Q: A phenylalanine on a target helix lies in the middle of this site, among leucines and isoleucines. What are the molecules?

A: The target is a putative SegE-like GIY-YIG endonuclease from Gammaproteobacteria, possibly just one domain, and the binder is a three-helix, 66-residue miniprotein. All structures and binding effects here are computed and await experimental testing.

Q: So the target reads: MEAWQYNEDWSEEELTNGSYVGFVYLFQFEDNTSYIGSKQMYKRVKDIKKLKDSSIENGWREYSSSSKIVNSKIQEGLNYTRTILWAFPTMKETLFVETALIINEGLKTGNLNLAVMHKARLPSGKDAVRIRGILQSLYEILN

And the starting binder, our first incumbent, reads: MSEFQKEALKILFDVYEETEDADEFVELLSKRLLELAKEYAKKNGSEEYIPFIQSIVKKLIEDLKD

In silico complex, binder last:
């Protein structure tokens, strides 16, 4: 399993400093396919207000996604990166951001979030750059 | 961005404001996104949005489970 990469503003130290309970991630494969997901960091902790010293990690360090296609590509030995994009103090915010990304990222050629269900012609990747800006703005607005 | 995507994002924002926690959010969001996809299939013949939304809903439910 390749180690987690972190978006420029993030690190493991920042992620695990007690301020966050969930993160959104991106898998990118050498065949130019990608997948967006999210992960709850602590078992049964959906809000930072409920995080305790006794809380147990939810296996996020070795997590490879719930996607059968993503796991199949890893098993086949394709080169990939997995990147933590942003973390949030509630799972509600985490899932909101994940959904916004999937709605917009589904426009990129090779996105795997949609490949299982339907083959569709999608617009250019310029929306992906705009979405990152939107997500940062939405995070600030919602907190 | 397509009209479907713009309407889906509006629903996403509205449901976030209308709900209190993650479980309520996923439940209401799933209902409204599926209604939108069905409307597009009925009115415009755009049946591709149904499996798109079904995939999102399935993923949200899975992501809630730990």
């Amino acid at each position: 399993m390749e180690a987690w990469q972190y978006n420029e503003d993030w690190s493991e130290e920042e992620l695990t400093n007690g301020s966050y309970v969930g993160f959104v991630y991106l898998f990118q494969f050498e065949d130019n396919t990608s997948y967006i997901g999210s992960k709850q960091m602590y078992k049964r902790v959906k809000d930072i207000k409920k995080l305790k010293d006794s809380s147990i990690e939810n296996g996020w360090r070795e997590y490879s996604s719930s996607s059968k296609i993503v796991n199949s590509k890893i098993q086949e030995g394709l080169n990939y990166t997995r990147t933590i994009l942003w973390a949030f103090p509630t799972m509600k915010e985490t899932l909101f951001v994940e959904t916004a990304l999937i709605i917009n990222e589904g426009l990129k050629t090779g996105n795997l979030n949609l490949a299982v269900m339907h083959k569709a012609r999608l617009p250019s990747g310029k929306d992906a750059v705009r979405i990152r800006g939107i997500l940062q703005s939405l995070y600030e607005i919602l907190n | 961005m397509s009209e479907f995507q713009k309407e889906a994002l509006k629903i996403l924002f509205d449901v976030y404001e209308e709900t209190e926690d993650a479980d309520e959010f996923v439940e209401l969001l799933s209902k409204r996104l599926l209604e939108l996809a069905k409307e597009y299939a009925k009115k415009n013949g755009s049946e591709e949005y149904i499996p798109f939304i079904q995939s999102i809903v399935k993923k949200l439910i899975e992501d809630l489970k730990d």

How does a candidate with the binder edits Q5I, F25Y and P51L fare?

A: It is computed to be unfavorable. In helix 1, I5 reaches target L112 but cannot keep glutamine's hydrogen bond to the target I103 backbone. In helix 2, Y25 loses phenylalanine's contact with target L95. Either loss could matter, while position 51 stays off the interface.

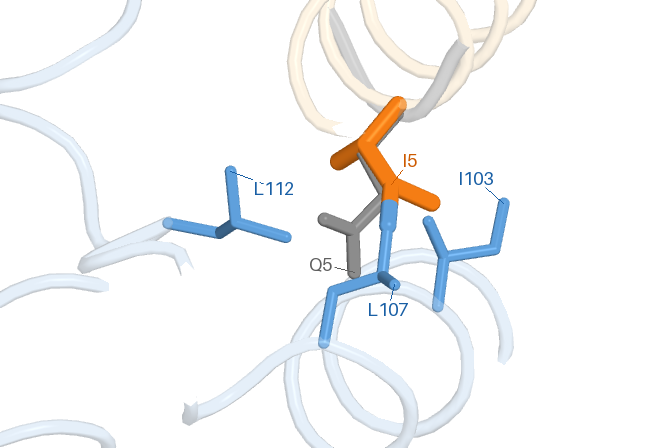
Q5I near target I103, L107 and L112, with the old side chain gray, the new one orange and target residues blue. Only one of the repeated predictions is pictured each time, with dashes for its possible hydrogen bonds; only those that persist from model to model count as bonds in the text.

Q: What about A8P with F52Y?

A: The pair is predicted to destabilize the complex greatly, leaving no reliable pose. A8 rested against target I103, and F52 grazed target I102 and I103. Proline may disrupt helix 1, though the tyrosine could contribute too.

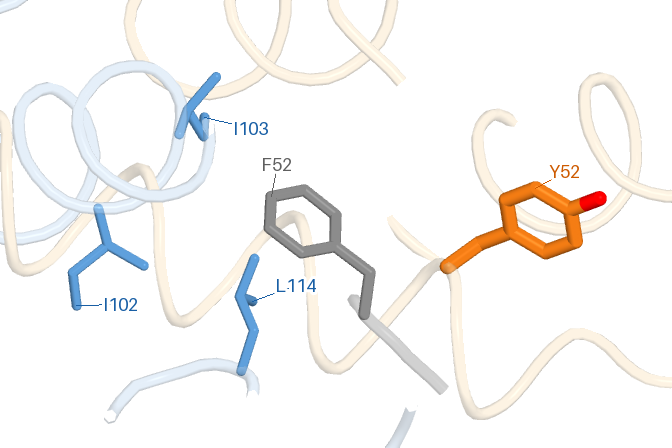
F52Y overlaid on the incumbent's pose near target I102, I103 and L114.

Q: And M1E with Q5Y?

A: This is computed to be highly unfavorable, with no trustworthy placement. M1 only brushed target N104, so the likelier cause is a bulky ring replacing the glutamine that fitted against target I103 and L107.

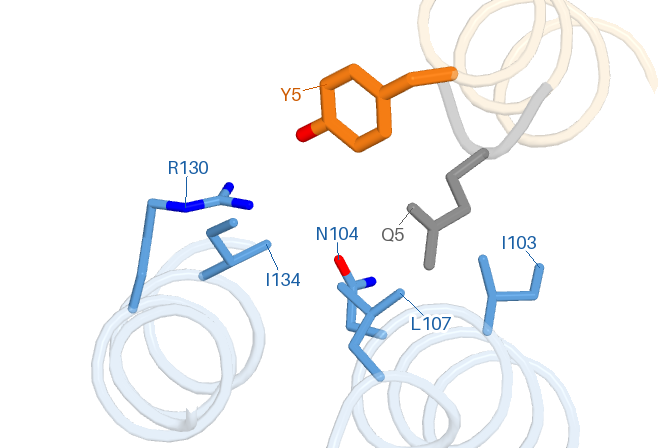
Q5Y overlaid on the incumbent's pose near target I103, N104 and L107.

Q: What do L60F and E62A do in helix 3?

A: They are predicted to destabilize the complex. F60 keeps target L95 and adds T99, but A62 cannot hydrogen-bond to target S66, and binder D66 loses its backbone bond to target N58. The added packing may not repay those polar losses.

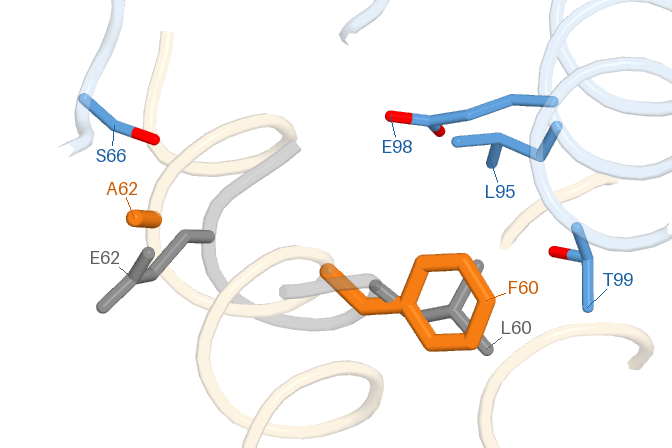
L60F and E62A with target S66, L95, E98 and T99.

Q: Suppose L60F comes with F25W?

A: That candidate is computed to be strongly unfavorable, and its pose is uncertain. F25 and L60 both leaned on target L95, so enlarging them together may overcrowd that spot.

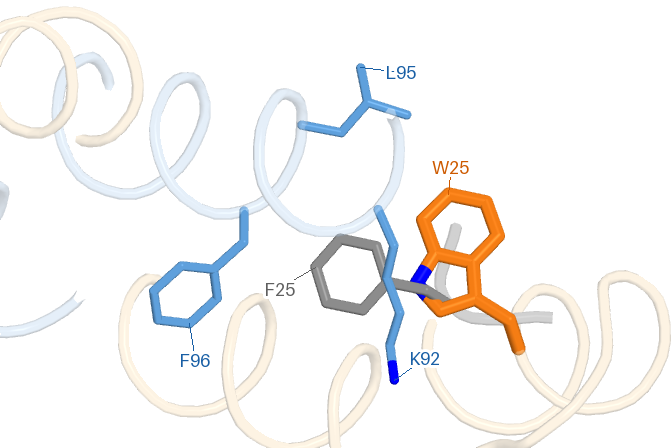
F25W overlaid on the incumbent's pose near target K92, L95 and F96.

Q: How about K38E and D66N?

A: These are predicted to stabilize the complex, giving a new incumbent. At the binder's tip, N66 keeps the backbone hydrogen bond to target N58 and adds one to target K39. A neutral amide may settle better there, though position 38, away from the target, could act indirectly.

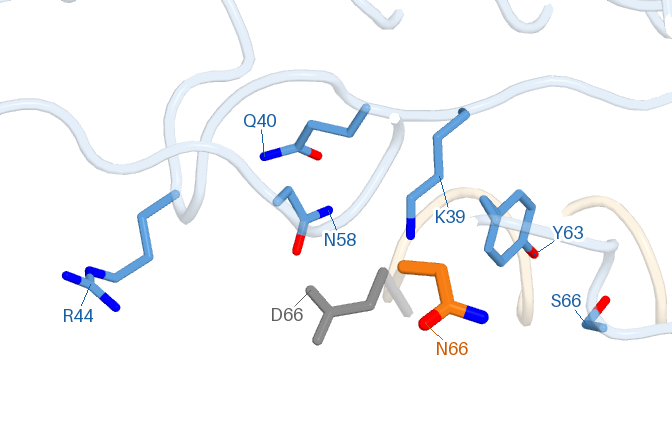
D66N among target K39, Q40, N58 and S66.

Q: What follows from Y16F, P51I and E62H?

A: The trio is computed to be favorable and is carried forward. F16 keeps target K92 and F96 while trading I131 for E93. H62 lies against target S66 instead of hydrogen-bonding to it, and I51 makes no lasting contact. Shedding the hydroxyl may suit the greasy surface around target F96, but no edit is isolated.

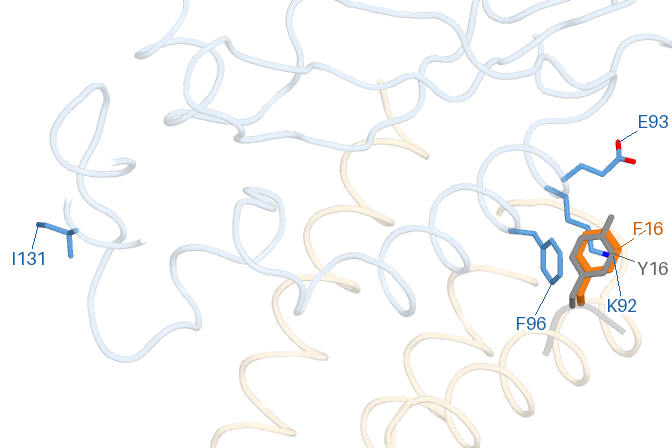
Y16F beside target K92, E93, F96 and I131.

Q: And E48Y, F52E and D63Y?

A: A large destabilization is predicted, with no dependable pose. D63 hydrogen-bonded to target S38, despite the like charge of target E98 nearby, and tyrosine may not fit there. F52E puts a charge where the ring met target L107. E48 had no regular partner.

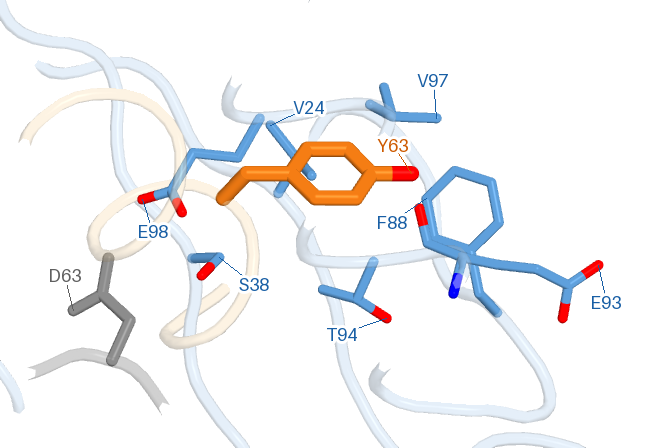
D63Y overlaid on the incumbent's pose near target S38 and E98.

Q: What happens with A8I, E20K and E48Q?

A: Predicted stability is about unchanged, so the incumbent stays. I8 touches target I103 as alanine did, K20 still just skims target K92, and Q48 remains clear. Binder I56 slips off target I102.

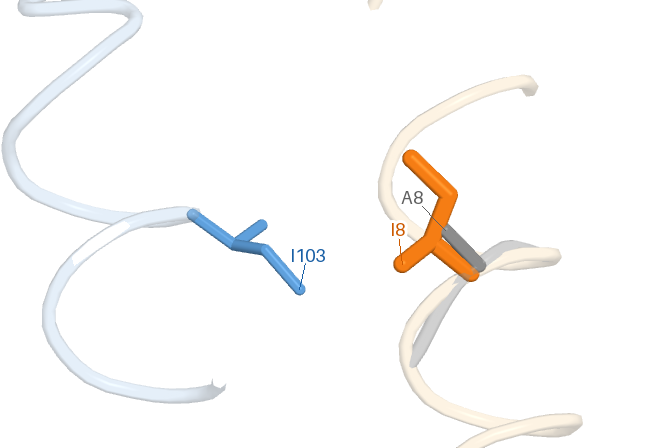
A8I next to target I103.

Q: What if E20K accompanies L12F and F16L?

A: This is computed to be very unfavorable, and no convincing pose emerges. L12 nestled among target F96, T99 and A100, and F16 covered target K92, E93 and F96. Since E20K appeared in a neutral candidate, exchanging the shapes at 12 and 16 probably spoils the fit.

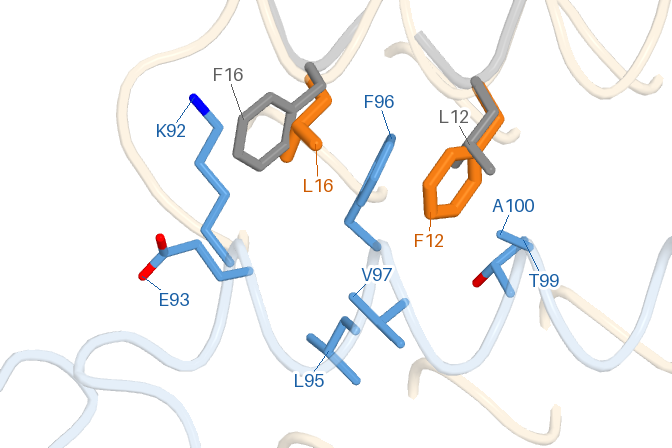
L12F and F16L overlaid on the incumbent's pose around target K92, F96, T99 and A100.

Q: How do E48K and S55F compare?

A: They are computed to be roughly neutral and are not kept. K48 finds no partner, and F55 merely grazes target Y35 and I102, apparently too lightly to help.

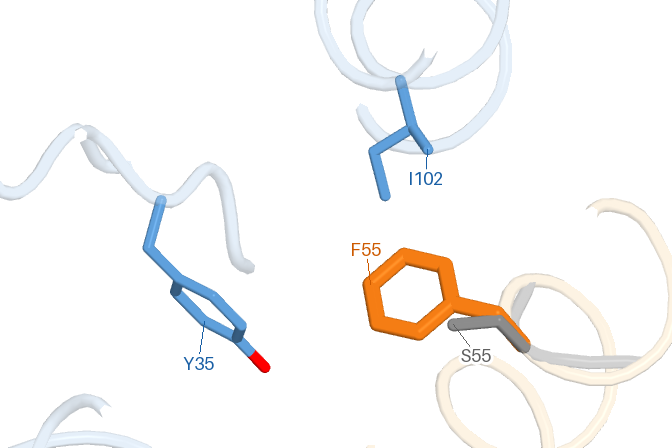
S55F near target Y35 and I102.

Q: And F52Q with K59Q?

A: Together they are predicted to stabilize the complex, and this candidate becomes the incumbent. Q59 gives up lysine's salt bridge to target E98 and its packing on target I102, but hydrogen-bonds to target Y35, E98 and the I36 backbone. An amide both donates and accepts, which may suit this strand edge. Meanwhile Q52 leaves target L107 and binder L9 leaves target A100; the edits' shares are unresolved.

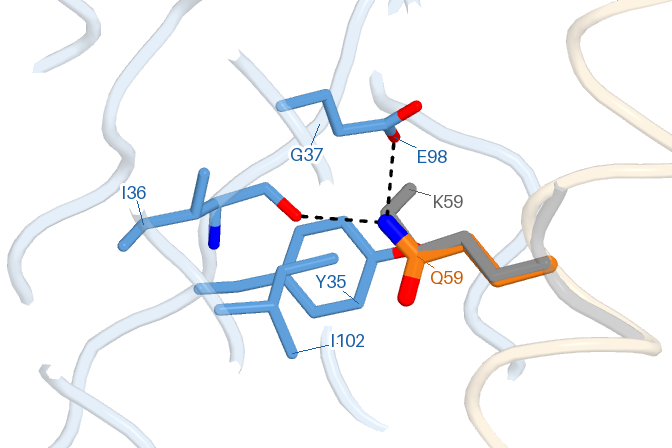
K59Q with target Y35, I36, E98 and I102.

Q: What comes of L12V, F13L and Q59M?

A: They are predicted to destabilize the complex severely, and the binder shifts. V12 and L13 leave target F96, with L13 moving to target R132, L135, Q136 and Y139. M59 loses the amide's hydrogen bonds and meets target L112, while binder L60 leaves target L95. Both the hydrophobic and polar anchors seem undermined.

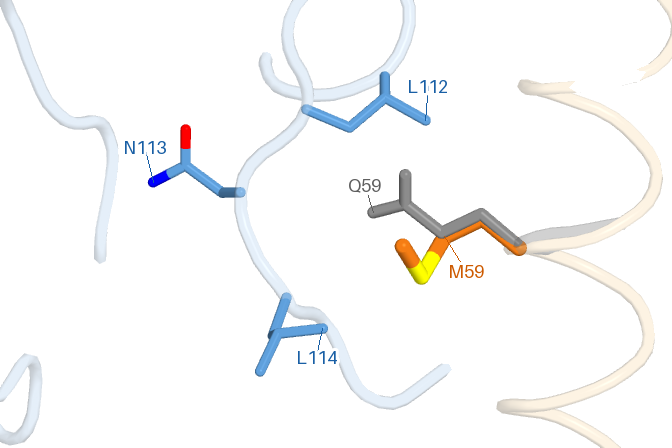
Q59M near target L112, N113 and L114.

Q: What about S2T, S55A and I61T?

A: No real change in stability is predicted, and the incumbent holds. T2 and T61 stay off the target, and A55 brushes target N113 and L114. Binder L9 regains target A100 and L60 adds target T99, without evident benefit.

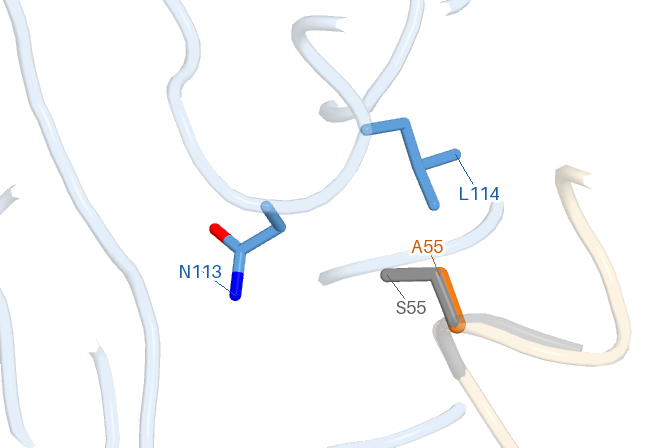
S55A near target N113 and L114.

Q: And D14N with N44K?

A: This pair is computed to be essentially neutral and is set aside. Neither position holds the target before or after. Binder L9, Q52 and L60 pick up target A100, L107 and T99 respectively, to no apparent effect.

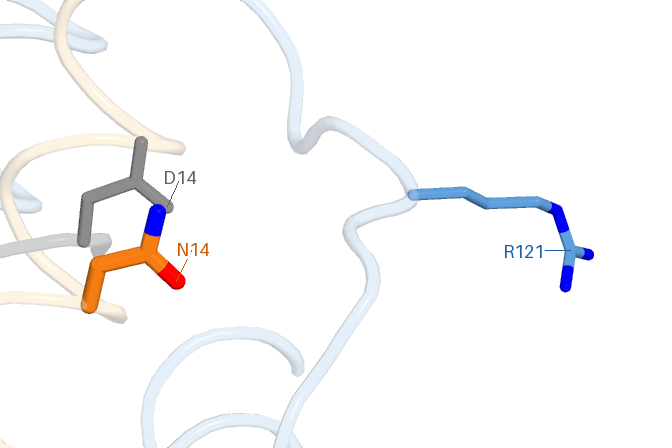
D14N with target R121.

Q: How does S2T fare with N44K?

A: The combination is computed to be highly unfavorable, although each edit appeared in a neutral candidate. Neither residue engages the target. Binder L60 loses target L95, but the contacts do not explain so large a drop.

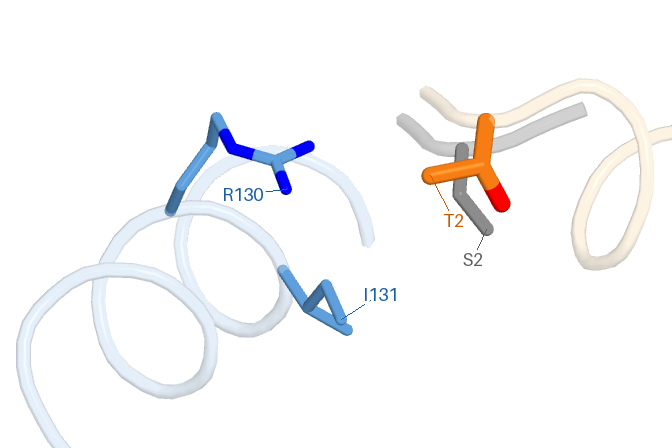
S2T with target R130 and I131.

Q: Which design is best overall?

A: The incumbent carrying Y16F, K38E, P51I, F52Q, K59Q, E62H and D66N. It is computed to be far more favorable than the start, with a confidently modelled interface.

Its sequence is: MSEFQKEALKILFDVFEETEDADEFVELLSKRLLELAEEYAKKNGSEEYIIQIQSIVKQLIHDLKN

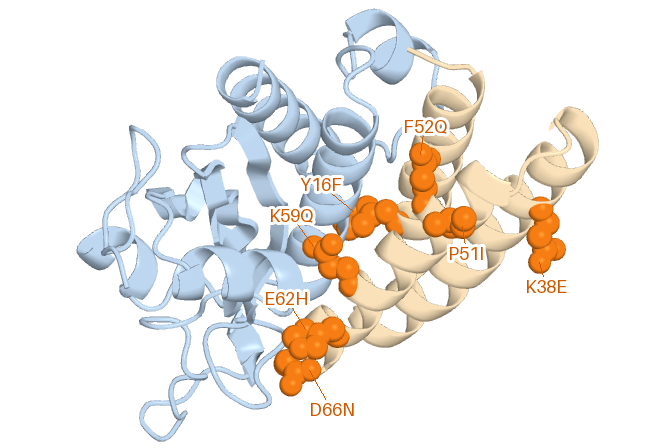
The final complex, with the target pale blue, the binder pale orange and side chains changed from the start as orange spheres.

Q: What does this target want from a binder?

A: The predictions favor a closely fitted hydrophobic face over the target helix bearing L95 and F96: leucine at binder 12 and 60, and phenylalanine at 13, 16 and 25, with L9, A22, I56 and L64 around them. At the edges they favor neutral amides, with binder Q5 bonding to the target I103 backbone, Q59 to target Y35, I36 and E98, and N66 ending the chain beside target K39 and N58. Binder H62 against target S66 is compatible with this.

They disfavor candidates that resize the core side chains, put proline in helix 1, place tyrosine at 5 or 63, or remove the amide at 5 or 59. Because the edits came in groups, each single-position preference remains an inference.